# Mutating a helical minibinder against a nucleotide pyrophosphohydrolase

The target, a nucleotide pyrophosphohydrolase: MRSHQELIRTLYLEKDSARGPSLTYLCLSEEMGELARAILNNDRENLQEEMADTLAWLFSLANVCDIDLEDAFLKKYPLSCVKCNENPCCCIMRKKGIPEEGEEEGEGDE

The starting binder, 81 residues long: QSPPKRAAQAAYEAHARQIFKIATSLFKAEHGLEGVKDDEELARLLKGDPAYDLFLMHVERAQKKWAEVYKIIGDKLEAAQ

Computed backbone of the complex, before any changes:
Amino acid sequence: MRSHQELIRTLYLEKDSARGPSLTYLCLSEEMGELARAILNNDRENLQEEMADTLAWLFSLANVCDIDLEDAFLKKYPLSCVKCNENPCCCIMRKKGIPEEGEEEGEGDE
Amino acid sequence: QSPPKRAAQAAYEAHARQIFKIATSLFKAEHGLEGVKDDEELARLLKGDPAYDLFLMHVERAQKKWAEVYKIIGDKLEAAQ
């Protein structure tokens, strides 16, 4: 993850910095729409491209916001489940496959 | 329009408003315009400003893409009835 975020920084930091958070957010929002369309149309080739583009825009936004995504991710999702401390997670399922400790809104999924 | 298509259109309109609201708040913060609370006043102050014109173009692009998405969703929900 960090090496890919650094690749995006090397390629685009000057453009991303000039763009700023508002335009970068709008580019990400547009790209999420492209991703949704690819899913809805079952277009496997386009879906692969839109997944990569979405990830690249998220790295751009993280670079503009000065966030190390690997650190943020591992803090939120360490190498084992934050609740049962197992990998794979062994929490008791309550509804629709959501772990029990995530019952309030489902942690990290929506 | 059918009920599923009306629901999808309403969901699009809510999403499009949220895109504009969030992006405008970010734009204001970037340009020191947090004191301008009224979006119509903001538009009047920035009439002809190239940075604001570019910002609005990107808002429209994002909103149009989501309009396409919600149209597909409405069509699929109708077909499932």

The site is a mostly helical stretch of the target from R19 to N41, faced by binder helices 1 and 3. All structures and binding effects here are model predictions, and experiments might disagree. Each mutant is compared with the parent sequence, the best design up to that point.

## K65I

What happens when binder K65, on helix 3, becomes isoleucine?

Result: predicted affinity falls. The lysine lies along target E30, G33 and E34 and forms a salt bridge with E34, though it also sits near the like-charged R37. Isoleucine cannot make that bridge, which may explain the loss, but the mutant's pose is uncertain.

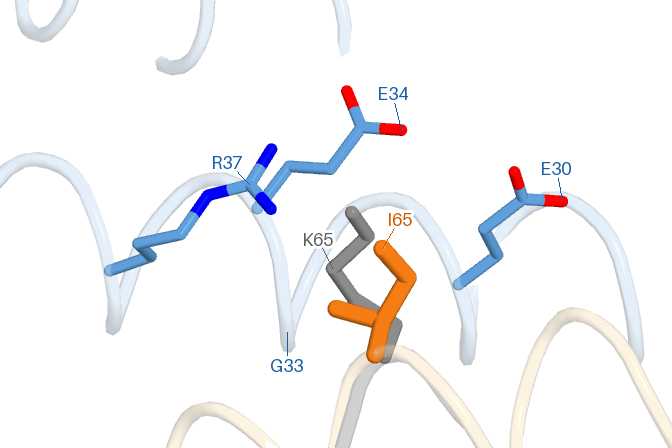
K65I beside target E30, G33, E34 and R37, with the old side chain gray, the new one orange and the target blue. Each close-up shows one of several predicted models, with close polar atoms joined by dashes; the text goes by what most predictions agree on, which may be fewer bonds.

## E30L and A62V

How do leucine on helix 1 and valine on helix 3 fare together?

Result: the pair is expected to hurt. Binder E30 touches target P21 and hydrogen-bonds to S22, including its backbone, while binder A62 rests against the target's own E30. Leucine cannot form those bonds and valine adds bulk, but no reliable pose shows what either does.

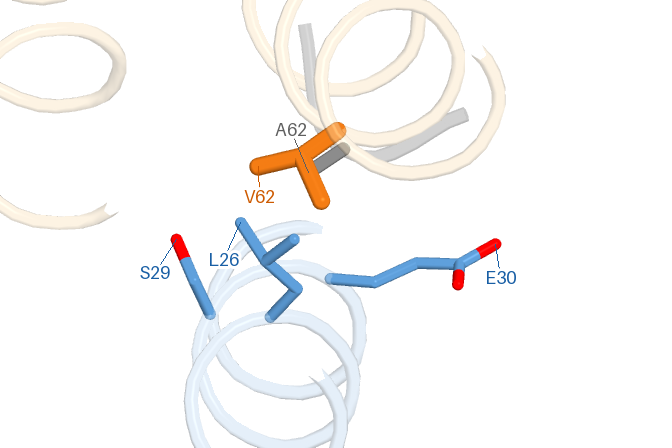
A62V with target L26, S29 and E30.

## E30L

What about the leucine alone?

Result: predicted affinity drops, so A62V is not needed for a loss. The pose is again unclear. A likely cause is that a hydrocarbon side chain leaves target S22 without its hydrogen-bonding partner.

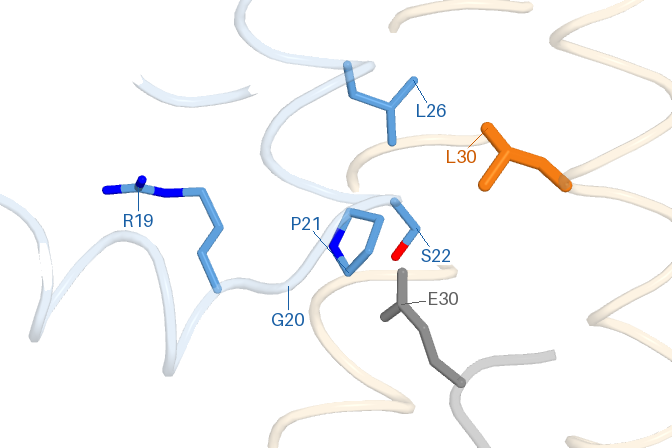
E30L laid onto the parent's pose, near target P21 and S22.

## F27S and K65D

What do serine at binder position 27 and aspartate at 65 do?

Result: by the model, this mutant is far less likely to bind. Binder F27 only grazes target S22, though it may support the binder's fold. Aspartate would bring negative charge toward target E30 and E34. With no dependable pose, the blame cannot be divided.

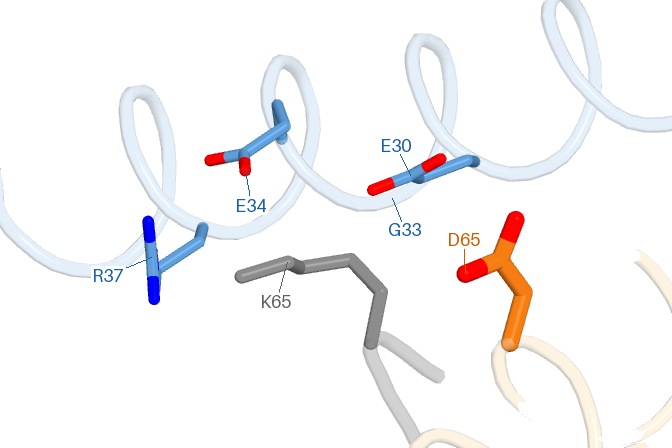
K65D overlaid on the parent's pose, with target E30, G33, E34 and R37.

## I22L and L26G

What follows from changing two hydrophobic residues on helix 1?

Result: predicted affinity is about unchanged, and the parent stays. Binder I22 and L26 both lean on target Y25, and L26 also meets S22. The new leucine makes no lasting contact, the glycine just brushes S22, and binder A23 loses Y25 too. Packing against this tyrosine seems to matter little.

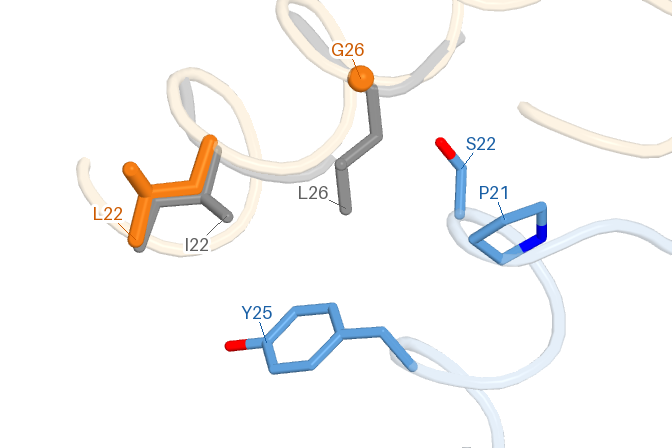
L26G and I22L with target P21, S22 and Y25.

## Y52F

Does removing the hydroxyl from binder Y52, on helix 3, matter?

Result: predicted affinity rises, and Y52F enters the parent sequence. Neither ring keeps a consistent contact with the target, so the interface does not explain the gain. An effect on the binder's own packing is possible.

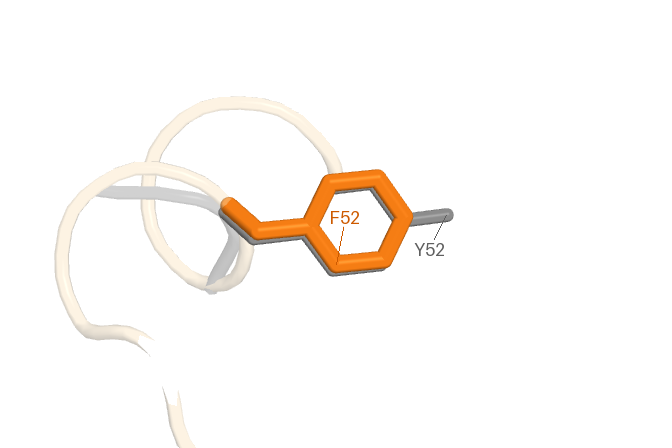
Y52F, with no target residue close enough to draw.

## F55L and R61E

How does helix 3 take a smaller hydrophobe and a reversed charge?

Result: predicted affinity falls sharply. Binder F55 covers target S22, L23 and L26, and binder R61 forms a salt bridge with target E30. Leucine offers less surface and glutamate should repel E30. Either could be responsible, and the model cannot place the mutant with confidence.

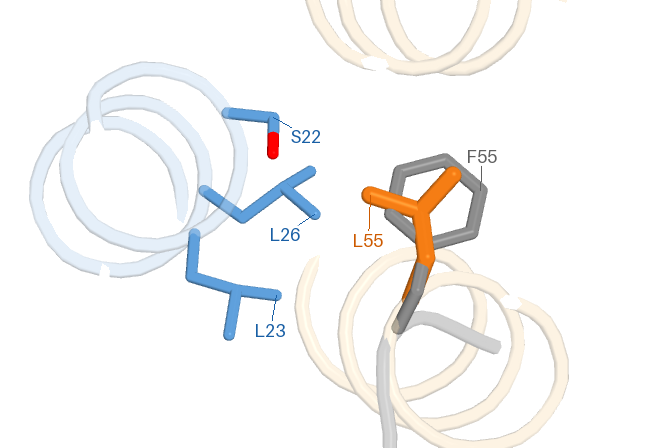
F55L with target S22, L23 and L26.

## E30N and V59L

What if binder E30 becomes asparagine and V59 becomes leucine?

Result: the combination is expected to hurt badly. Asparagine is polar, but shorter than glutamate and uncharged, so it may fail to hold target S22. Leucine could crowd target L26, which the valine already touches. Both ideas are tentative, since the pose is unresolved.

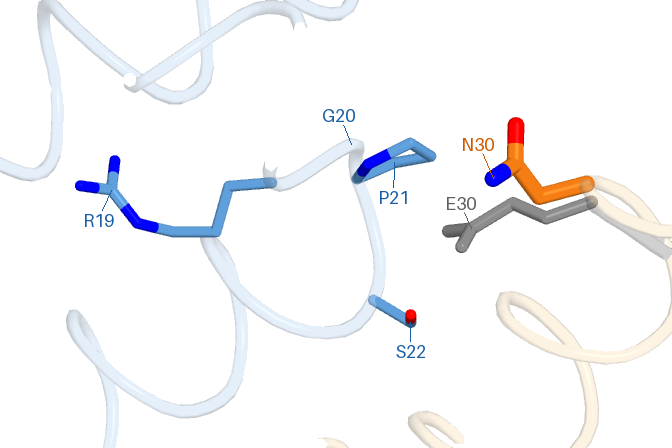
E30N near target R19, G20, P21 and S22.

## I19L

Is leucine interchangeable with isoleucine at position 19 on helix 1?

Result: the model makes binding much less likely. Binder I19 skims target Y25, L26 and S29, whereas leucine settles against Y25. Elsewhere, binder A23 loses Y25, F55 loses S22, and W66 gains a hydrogen bond to S29. This suggests a shifted fit, but hardly accounts for so large a drop.

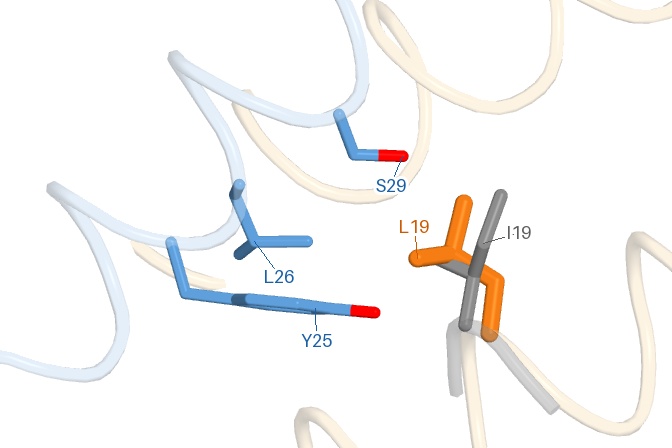
I19L with target Y25, L26 and S29.

## I72E

What does an acid do at position 72, late in helix 3?

Result: predicted affinity goes down. Binder I72 lies against target R37 and L40. Glutamate forms a salt bridge with R37 but gives up L40, while binder V69 picks up R37 and W66 adds a hydrogen bond to S29. Apparently these gains do not repay the lost hydrophobic packing.

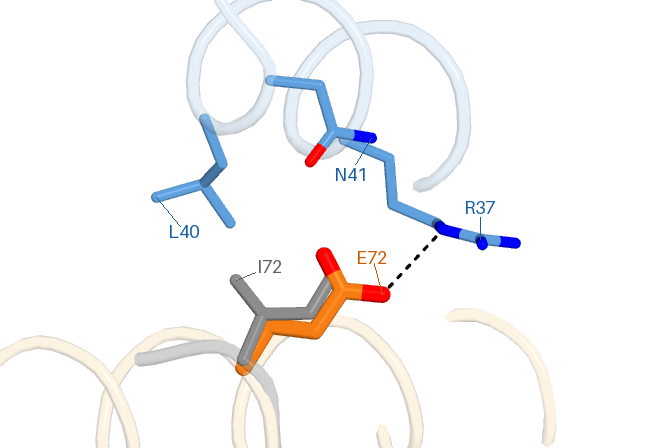
I72E with target R37, L40 and N41.

## I22T and M57A

How do smaller side chains fare on helices 1 and 3?

Result: the pair is expected to help, and both mutations join Y52F in the parent sequence. Binder T22 touches target Y25 as isoleucine does, and neither methionine nor alanine at 57 steadily engages the target. The contacts leave the gain unexplained, and neither mutation is tested alone.

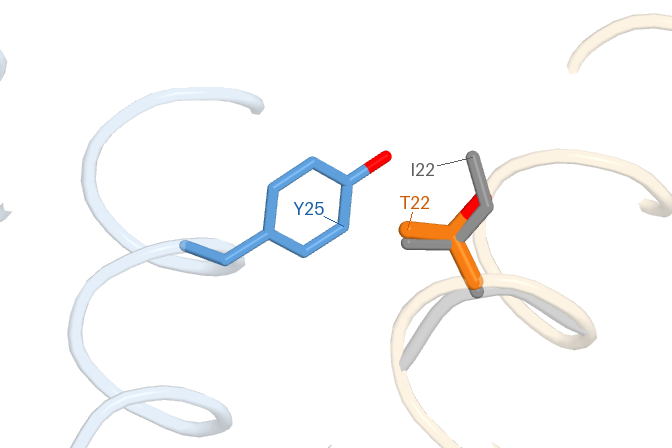
I22T beside target Y25.

## F55K

What happens with lysine in place of binder F55?

Result: predicted affinity plunges, and no trustworthy pose emerges. The phenyl ring shields target L23 and L26, next to S22. Lysine probably suits this greasy patch poorly, because it lacks a broad face and its charge is costly to bury.

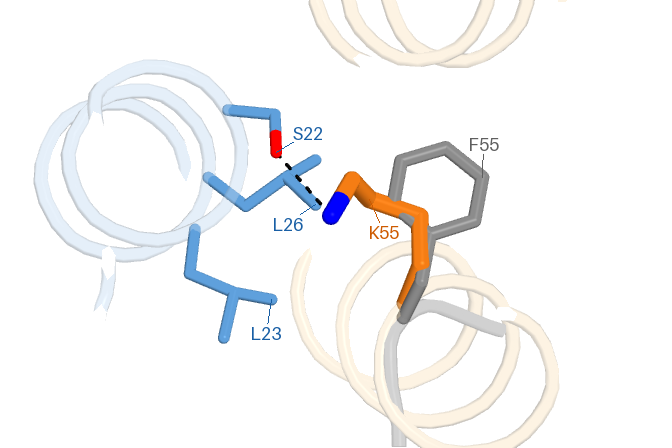
F55K with target S22, L23 and L26.

## F55E and I72V

What about glutamate at 55, together with valine at 72?

Result: this mutant is far less likely to bind, by the model, and its placement is uncertain. Glutamate would put a charge on the same leucine patch, while valine shortens the side chain facing target R37 and L40. Every replacement of F55 accompanies a large loss, which suggests the ring matters, though only F55K isolates the position.

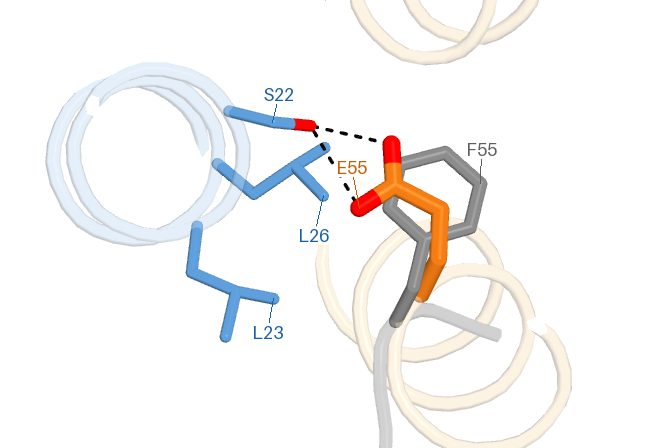
F55E with target S22, L23 and L26.

## E30R

What does reversing the charge of binder E30 do?

Result: it is expected to hurt severely. Arginine abandons target P21 and S22, instead touching G20 and hydrogen-bonding to the backbone of S17. Binder W66 also gains a bond to S29. Glutamate can accept hydrogen bonds from S22 whereas arginine is a donor, and the new contacts seem a poor substitute.

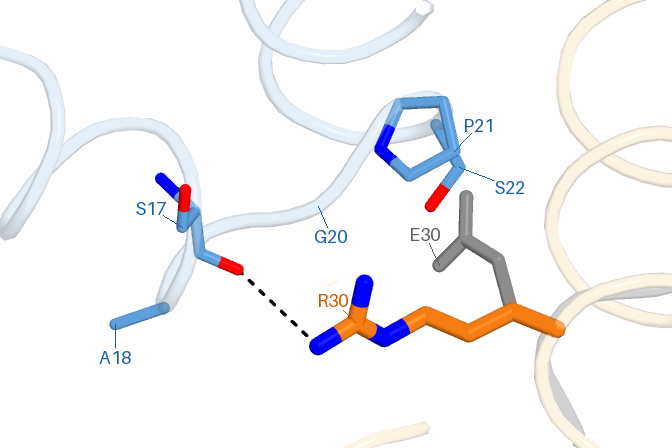
E30R with target S17, G20, P21 and S22.

## I72V

How does valine at 72 fare by itself?

Result: predicted affinity declines, though less than with F55E alongside. Valine keeps target L40 but no longer reaches R37, and binder K76 loses its hydrogen bond to the L40 backbone. Like I72E, this suggests that the position favors isoleucine's larger hydrophobic surface.

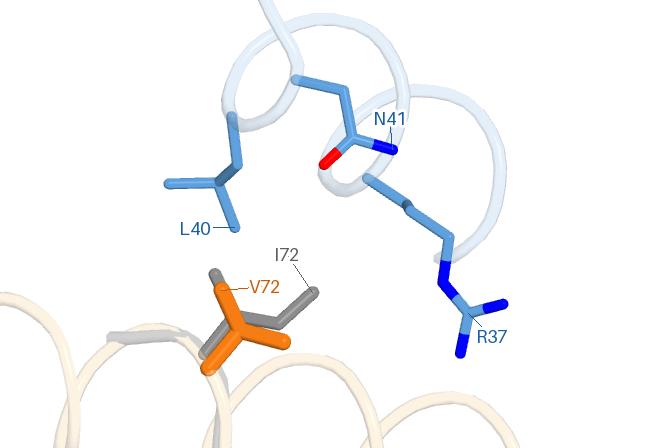
I72V with target R37, L40 and N41.

## H58F and K65I

What happens when two polar residues on helix 3 turn hydrophobic?

Result: predicted affinity rises, and both mutations are kept. Binder F58 retains histidine's contacts with target L23 and L26 and adds C27, plausibly covering this nonpolar patch better. I65 lies along target E30, G33, E34 and R37, removing the like-charge clash with R37. Binder E68 and V69 now also nestle against R37, while I72 lets go of it.

K65I alone is unfavorable in the starting design, but in this parent K65 no longer shows a salt bridge to E34, so replacing it may cost less. H58F is never tested alone, so the credit belongs to the pair.

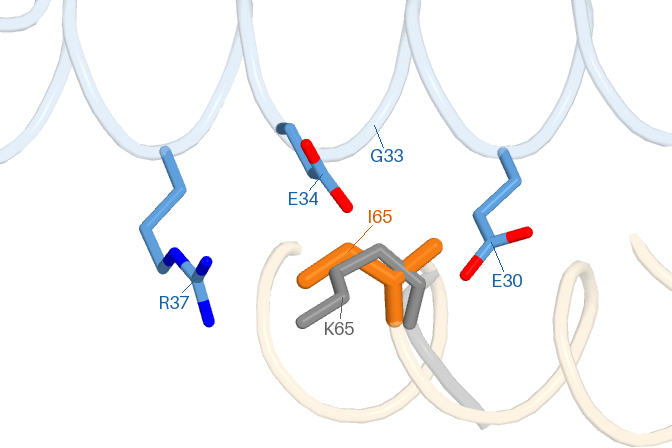
K65I with target E30, G33, E34 and R37, the old binder laid onto the new pose.

## The final design

The best design carries I22T, Y52F, M57A, H58F and K65I. Its predicted affinity is far above the starting binder's, and its interface is modelled with confidence.

Its sequence: QSPPKRAAQAAYEAHARQIFKTATSLFKAEHGLEGVKDDEELARLLKGDPAFDLFLAFVERAQKIWAEVYKIIGDKLEAAQ

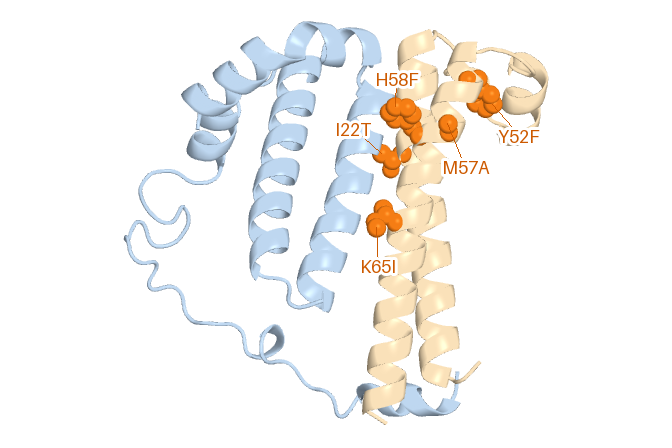
The final complex, with the target pale blue, the binder pale orange and the changed side chains as orange spheres.

## What this target wants

The predictions favor hydrophobic cover for target L23, L26 and C27, supplied by binder F55 and F58 with L54 and V59 alongside. Beside that patch, they favor glutamate at binder position 30 to hydrogen-bond with target S22.

Further along, the best design pairs binder R61 with target E30 and binder E68 with target R37. Between these salt bridges, binder I65, W66 and V69 lie over the surface around target G33 and A36, with W66 bonding to the S29 backbone. Binder I72, I73 and K76 enclose target L40. Several of these roles rest on modelled contacts alone. Packing on target Y25 looks more forgiving.

The model argues against charge at binder position 55, replacing E30, shrinking or charging I72, and even the mild-looking I19L. At position 65, it favors isoleucine only in the later background, together with F58.